Mutations in a minibinder against a pim-2-like kinase

The target is the serine/threonine-protein kinase pim-2-like from Cobitinae.

Target sequence, possibly a single domain: MLVLEYQRDWKDLYSYIDKKGMKEDKARHLMLQLVRAVQHCLKHEVLHNDIHSQNIMVDESGLHLKLTNFTMGRLVKSTGYTSKPREGAKCCIPPEALTRLQYLAMPATVWALGVVFYEMVHGFPPLQRLGVVRITGRNLTMSK

Starting binder sequence: SAHFEVFMAEIDLFVEAVKDEKGELGRETRLDGALGLRRNYNLFKEFFNEDERKEILRRIDEIQ

Here is the predicted structure of the unmutated complex.
Amino acid sequence: MLVLEYQRDWKDLYSYIDKKGMKEDKARHLMLQLVRAVQHCLKHEVLHNDIHSQNIMVDESGLHLKLTNFTMGRLVKSTGYTSKPREGAKCCIPPEALTRLQYLAMPATVWALGVVFYEMVHGFPPLQRLGVVRITGRNLTMSK
Amino acid sequence: SAHFEVFMAEIDLFVEAVKDEKGELGRETRLDGALGLRRNYNLFKEFFNEDERKEILRRIDEIQ
């Protein structure tokens, strides 16, 4: 067995993504690894809380992915854990939660995965802060 | 399609993660999760065929 596989060159996903996005099969391959990484964290009661393309690393081959930067991470026993809004992670917060003092951790996690997947496919994130929130902004007065 | 497989994996992740959440917090978590999944679905729905769309929406409706 060659030990050289442990010495991969890594790049953050944000910098790795081509402006035209990546091909469907590569995006699926990487996204399934990301989902499995999140499942692994949750199995060990770890909530990352800051999933976005700058905290995801892809190796030089584009075949291997790892989740990094657990600075905002929490050890929790419940995935319904409420967390406070974070300044550095606002792009990961679902639009319906932006007006709240707290947000539910697992719905936010699923939303963030969707944002990353969109970015992989299109080459840019959705305009959720302004465009998506404005499109659904009529629901902000009804959200809790 | 590849988009469908990823989206189903995201649904499976959510469902497994919240399956043991009970009470009002559990219901609120499922409601917010279903809304978030439906929003993600709308971001990708043009990549899904009619049968895939029906299955995704059925899975999301089951969460609530």

Every structure and outcome described here is a computed prediction, not a laboratory measurement.

1. The first design carries E21S, at a binder loop position where glutamate rests against target S78. Predicted affinity decreases, and the starting design remains the running best. The serine has no stable contact, and several others disappear, including the backbone hydrogen bond from binder A2 to target E24. Serine is probably too short to reach the target from this loop.

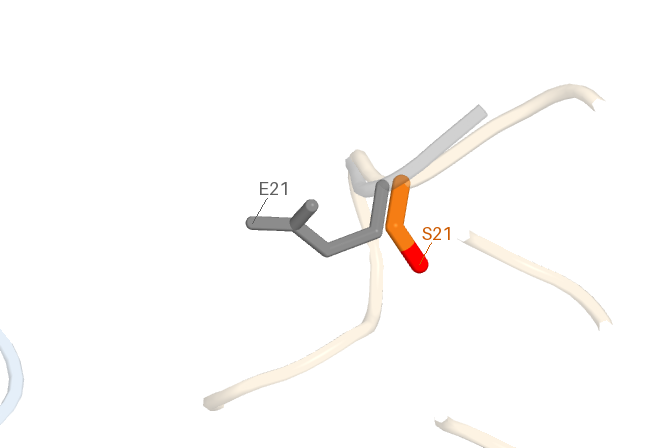
E21S, with the old binder laid onto the new pose, the old side chain gray and the new one orange; target residues, blue in close-ups, are too distant to be drawn here. These views use one predicted model apiece and draw its polar contacts as dashes; a bond that most other predictions lack is treated as absent in the text.

2. H3N replaces a histidine in binder helix 1 that lies against target E24 and F117. The design scores below the running best. Asparagine keeps both neighbors and adds hydrogen bonds to E24, but binder A2 loses its own bond to that residue, and binder R39 loses its salt bridge to target E96. The new bonds apparently do not make up for the smaller side chain and the changes elsewhere.

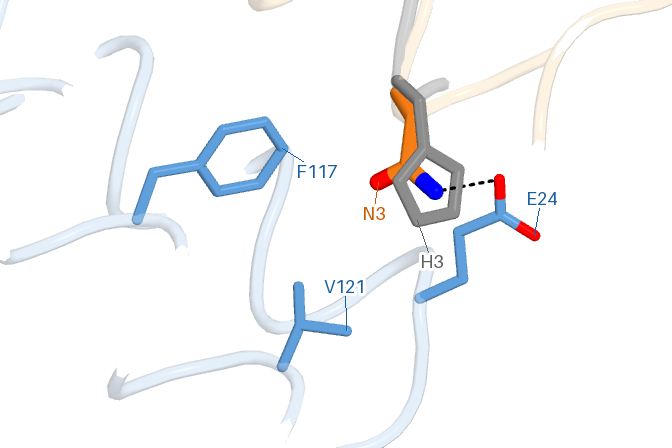
H3N with target E24, F117 and V121.

3. In helix 1, A9I enlarges an alanine that only grazes target L32 and V35. Predicted affinity is far lower, and the binder can no longer be placed with confidence. A likely explanation is that the gap admits a methyl group but not a bulky, branched side chain, even a hydrophobic one.

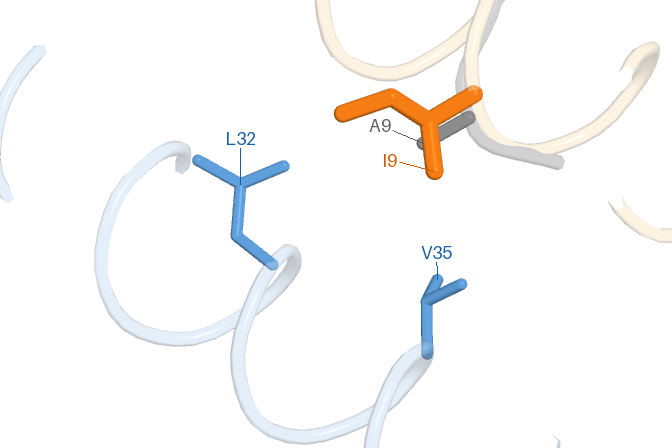
A9I beside target L32 and V35.

4. E28Q removes the charge from a helix 2 glutamate that hardly reaches target L104. Predicted affinity increases, and this design becomes the running best. Glutamine settles against L104, plausibly because a neutral amide is easier than a carboxylate to draw out of water and place beside a leucine.

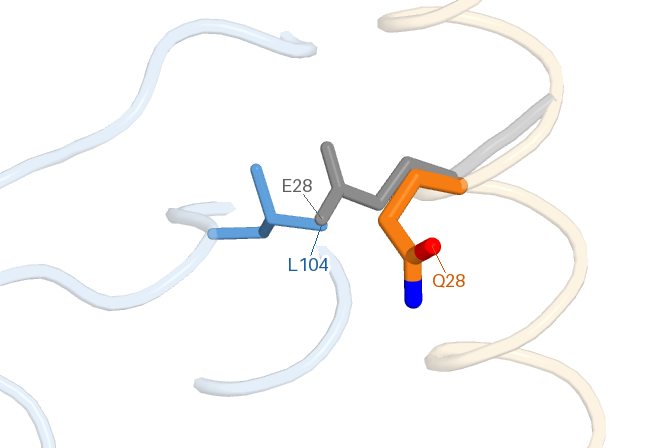
E28Q next to target L104.

5. R39Y replaces a helix 2 arginine that forms a salt bridge with target E96 and leans on W111. Predicted affinity is about the same, and the mutation is not kept. Tyrosine contacts target P95 and W111, while binder N40 loses its hydrogen bond to the backbone of target V110. Packing by the ring may offset the lost polar interactions.

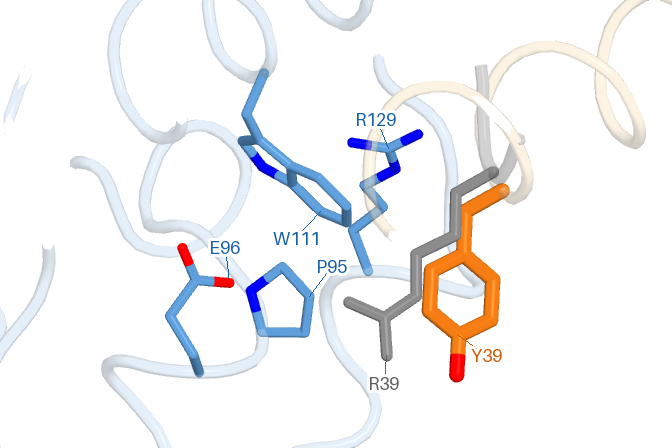
R39Y among target P95, E96, W111 and R129.

6. This design combines V6A and F14H in helix 1 with F47L in helix 2. The valine contacts target R28, M31 and F117; binder F14 covers target M106, P107 and V110; and binder F47 meets target H122. The design scores far below the running best and has no reliable predicted placement. Shrinking one hydrophobic side chain and making another polar could undermine helix 1, although no single mutation can be blamed.

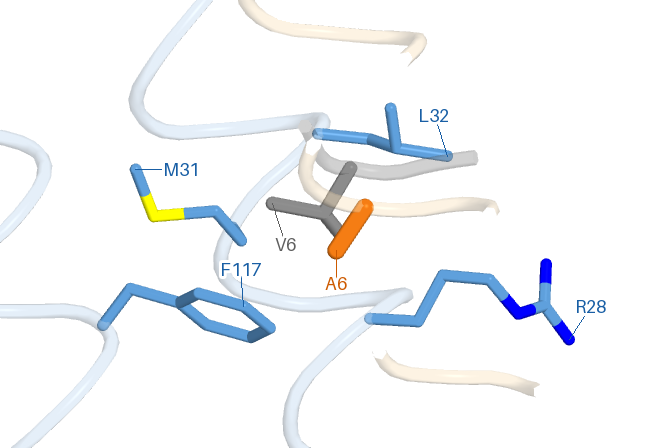
V6A with target R28, M31, L32 and F117.

7. L13S changes a helix 1 leucine that sits against target V35, V38 and Q39. Predicted affinity decreases sharply. Serine retains only V35, the binder shifts, and its F14 and T29 both lose contact with target P107. The leucine's nonpolar bulk appears to seat the binder, which a small polar side chain cannot do.

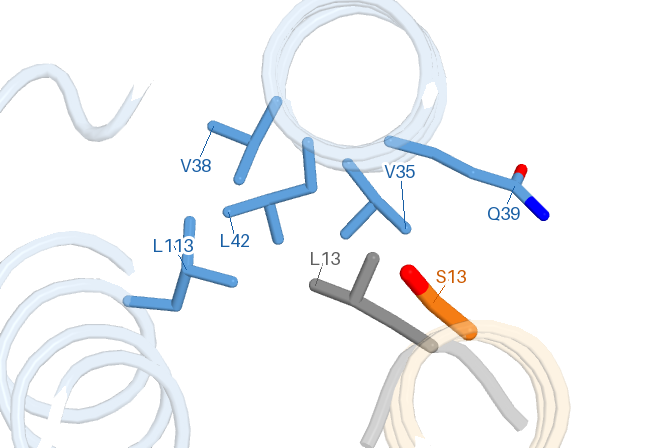
L13S near target V35, V38, Q39, L42 and L113.

8. E10L in helix 1 comes with L37P and R39E in helix 2. Binder E10 brushes target M31, V35, L113, G114 and F117, the leucine touches target V110, and the arginine engages target E96 and W111. Predicted affinity is much lower than for the running best. The new leucine contacts target L113, the proline still meets V110, and the glutamate keeps W111 without the salt bridge. Proline may distort helix 2 and glutamate may repel E96, but their effects are not separated.

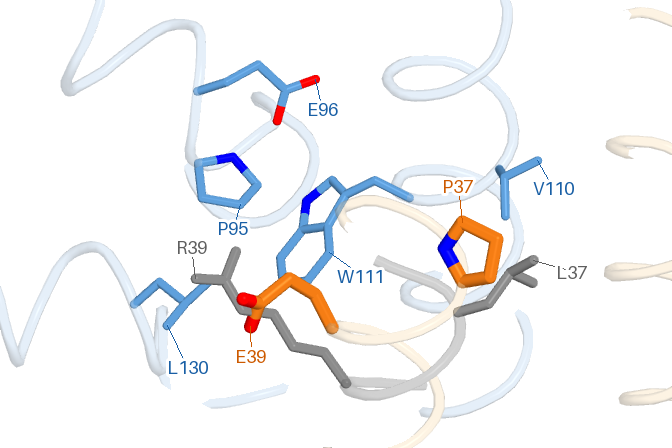
R39E and L37P with target P95, E96, V110, W111 and L130.

9. E5M replaces a helix 1 glutamate that pairs with target R28 in a salt bridge and also touches target L32. The design scores below the running best. Methionine stays against the arginine but loses the salt bridge and the leucine contact, suggesting that a complementary charge is worth more here than a nonpolar chain.

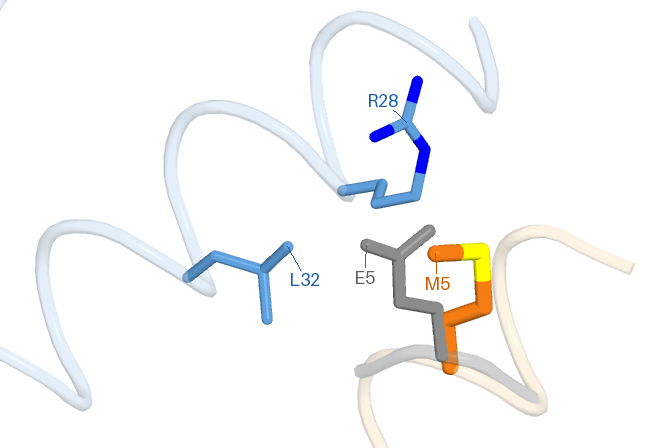
E5M beside target R28 and L32.

10. In helix 2, L25I swaps a leucine resting on target G80 for its isomer. Predicted affinity is essentially unchanged, so the running best stands. Isoleucine contacts target S78 and T79 instead, apparently an even trade along the same loop.

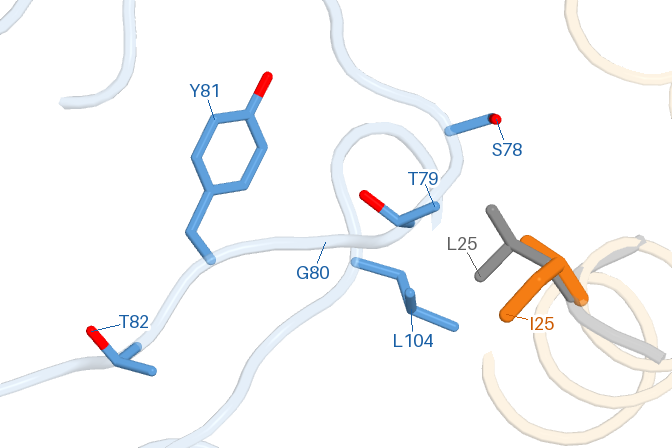
L25I with target S78 through T82 and L104.

11. Q28M alters the helix 2 glutamine that lies against target L104. Predicted affinity is lower, and glutamine stays. Methionine only skims L104, and binder E5 loses contact with target L32. How well the side chain fits against L104 seems to matter more than hydrophobicity alone.

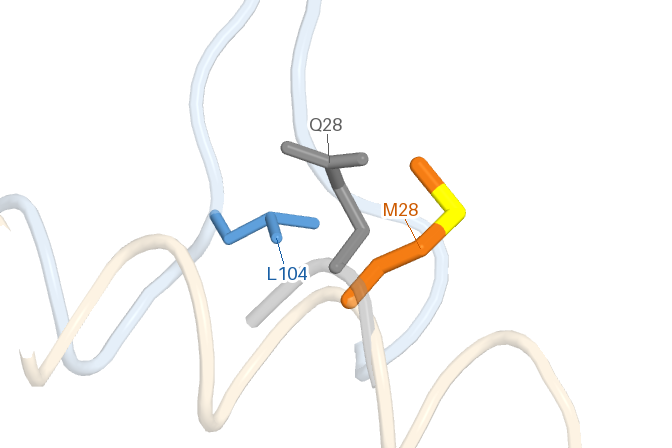
Q28M next to target L104.

12. N40Q lengthens a helix 2 asparagine that hydrogen bonds to the backbone of target V110. The design scores above the running best and replaces it, carrying E28Q and N40Q forward. Glutamine gives up that bond and lies against target G114. Its extra methylene probably helps fill the space that glycine leaves on the target helix.

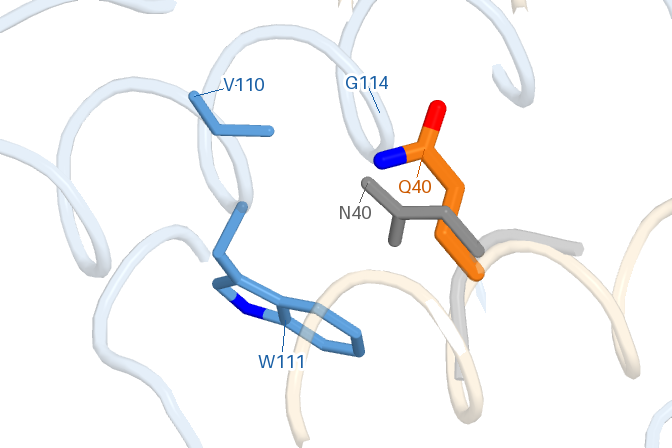
N40Q with target V110, W111 and G114.

13. R39I revisits the helix 2 arginine, which now touches target P95 and W111 and pairs with E96. The design scores level with the running best and is not retained. Isoleucine keeps P95 and W111 without the salt bridge, and among other adjustments binder Q40 gains a hydrogen bond to the W111 backbone. As with tyrosine, nonpolar contact seems sufficient here.

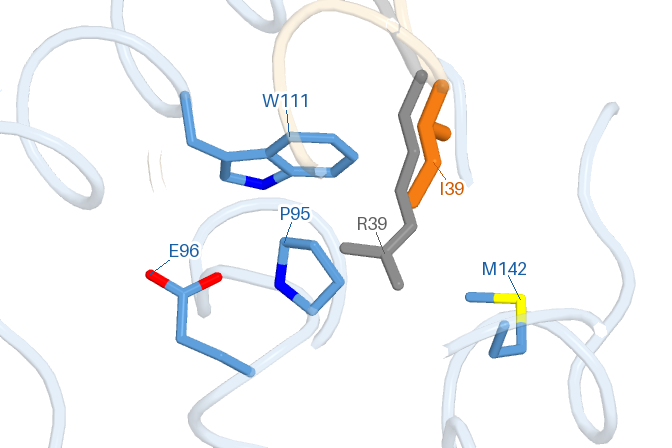
R39I among target P95, E96, W111 and M142.

14. L43I changes a helix 2 leucine in contact with target Y118 and P126. Predicted affinity holds about steady, and leucine is kept. Isoleucine touches only Y118, and binder A2, E5 and F47 also lose interactions. The contacts do not explain why these losses cost so little.

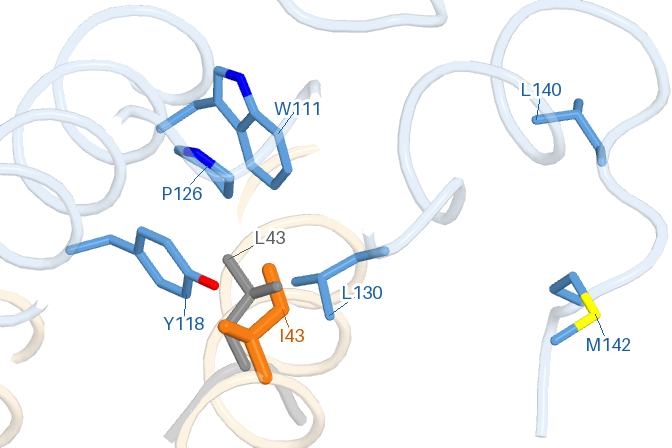
L43I with target residues including W111, Y118 and P126.

15. E10L and A17G in helix 1 are combined with F44L in helix 2. Binder E10 loosely borders a nonpolar target patch that includes M31, V35 and L113. The alanine touches target M106 and makes a backbone hydrogen bond to T79, and the phenylalanine lies on target F117 and Y118. Predicted affinity is higher, and all three mutations enter the running best. Binder L10 contacts target L113, the glycine loses the hydrogen bond and most of its M106 contact, and binder L44 keeps both aromatic partners. Replacing a charge with leucine in nonpolar surroundings is a plausible source of the gain, though no design isolates it. The result also suggests that the loss in design 8 owes more to L37P or R39E than to E10L.

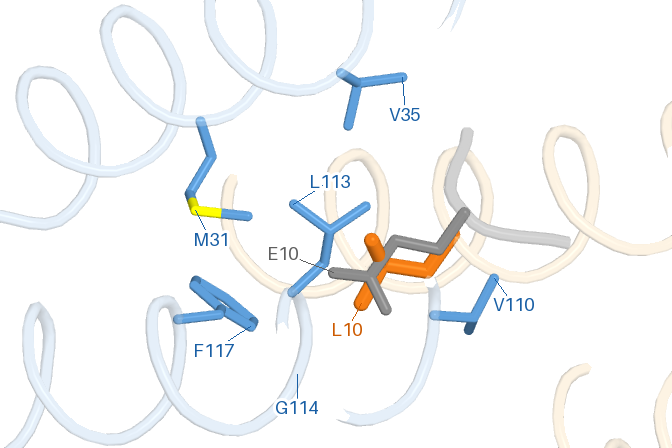
E10L with target M31, V35, V110, L113, G114 and F117.

16. N42D puts a negative charge at a helix 2 position with no persistent target contact. Predicted affinity is about unchanged, and the mutation is dropped. Aspartate makes no lasting contact either, so the position probably lies outside the working interface.

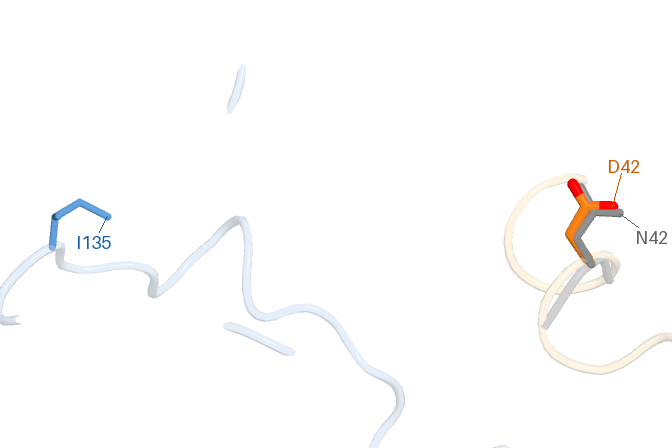
N42D with target I135.

17. Q28L, R39I and F47L all fall in helix 2. The glutamine contacts target L104, the arginine target P95 and W111, and the phenylalanine target V121 and H122. The design scores on a par with the running best, which stays in place. Binder L28 keeps L104, the isoleucine meets target W111 and M142, and binder L47 keeps only V121. Each position holds on to a nonpolar partner, which may explain the tolerance, although opposing effects could also cancel.

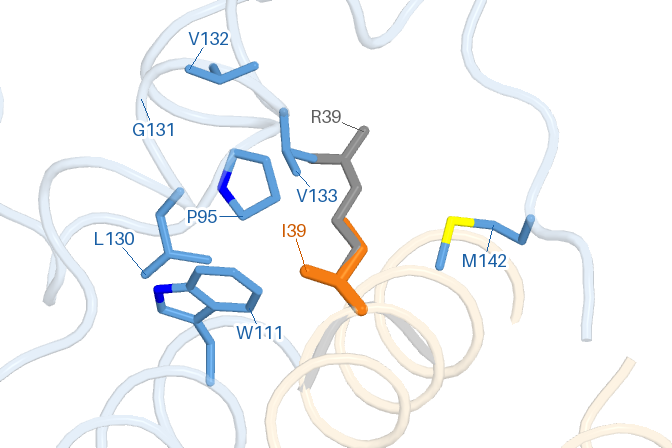
R39I with target residues including P95, W111, V133 and M142.

18. F14Y in helix 1 accompanies L25N and L44Q in helix 2. Binder F14 covers target M106, P107 and V110, binder L25 touches target S78 and T79, and binder L44 sits on target F117 and Y118. Predicted affinity decreases. Tyrosine keeps the same neighbors, asparagine retains only S78, and glutamine adds target H122, while binder F47 loses target V121. All three mutations add polarity, so the cost of burying polar groups is a likely cause, but their individual shares are unknown.

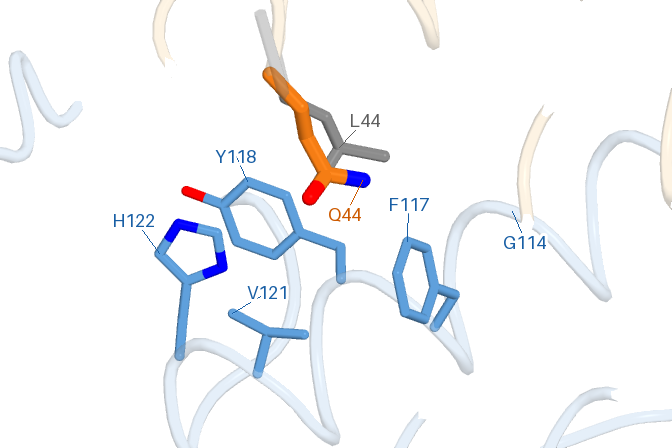
L44Q among target G114, F117, Y118, V121 and H122.

19. L25I, R39H and F47W change three helix 2 residues: the leucine on target S78 and T79, the arginine on target P95 and W111, and the phenylalanine on target V121 and H122. Predicted affinity is similar to that of the running best, and none is kept. Isoleucine retains only T79 and histidine only W111, while tryptophan keeps both partners and hydrogen bonds to H122. That bond may balance the reduced packing, or each change may matter little.

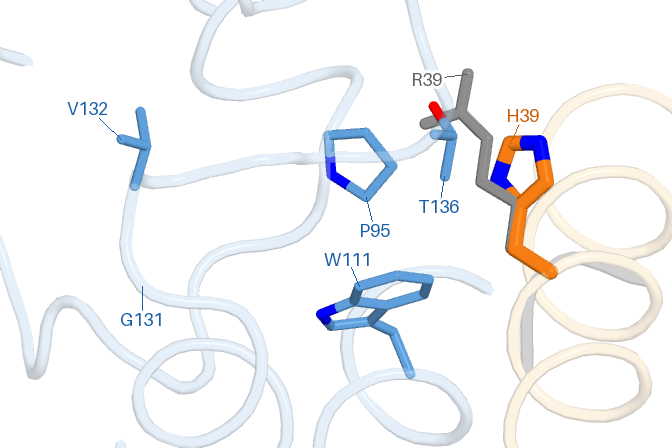
R39H with target P95, W111, G131, V132 and T136.

The best design overall is design 15, which carries E10L, A17G, E28Q, N40Q and F44L. Its predicted affinity is far higher than that of the starting design, and its interface is modelled with confidence.

Final binder sequence: SAHFEVFMALIDLFVEGVKDEKGELGRQTRLDGALGLRRQYNLLKEFFNEDERKEILRRIDEIQ

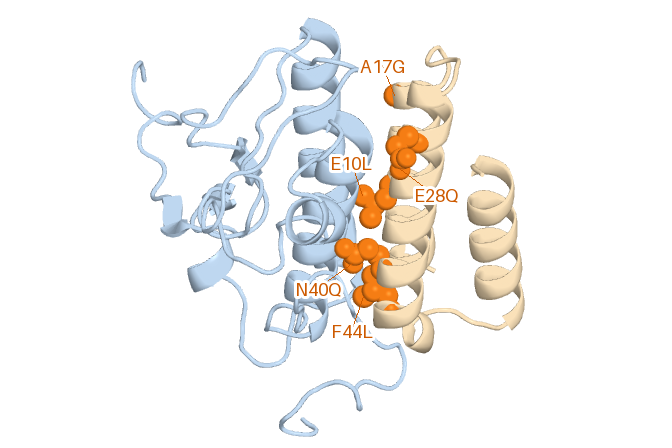
The whole final complex, with the target pale blue, the binder pale orange and the side chains that differ from the start as orange spheres.

The predictions favor a binder whose first two helices present a largely hydrophobic face to this target. On helix 1, the clearest preferences are for leucine at position 13, against target V35, Q39 and V110, a small residue at position 9, and glutamate at position 5 to pair with target R28. The face also includes binder V6 on target M31 and F117, binder L10 on target L113, and binder F14 on target M106, P107 and V110, although the support for these comes only from combined mutations. Binder H3 and loop residue E21 are each preferred to the smaller replacement tried.

On helix 2, the predictions favor a neutral side chain at position 28 that fits against target L104, as glutamine does, and glutamine at position 40, which in the final model covers target G114 and hydrogen bonds to the W111 backbone. Hydrophobic residues at binder positions 43, 44 and 47 cover target F117, Y118, V121 and H122, with some freedom of shape. Position 39 accepts varied side chains against target W111 and needs no salt bridge, and positions 25 and 42 tolerate conservative changes.

The predictions argue against added bulk at binder position 9, a small polar residue at 13, and methionine at 5 or 28. Less certainly, because the mutations come in groups, they also disfavor shrinking position 6, adding polarity at 14, 25 or 44, placing proline within helix 2, and putting a negative charge at position 39 near target E96.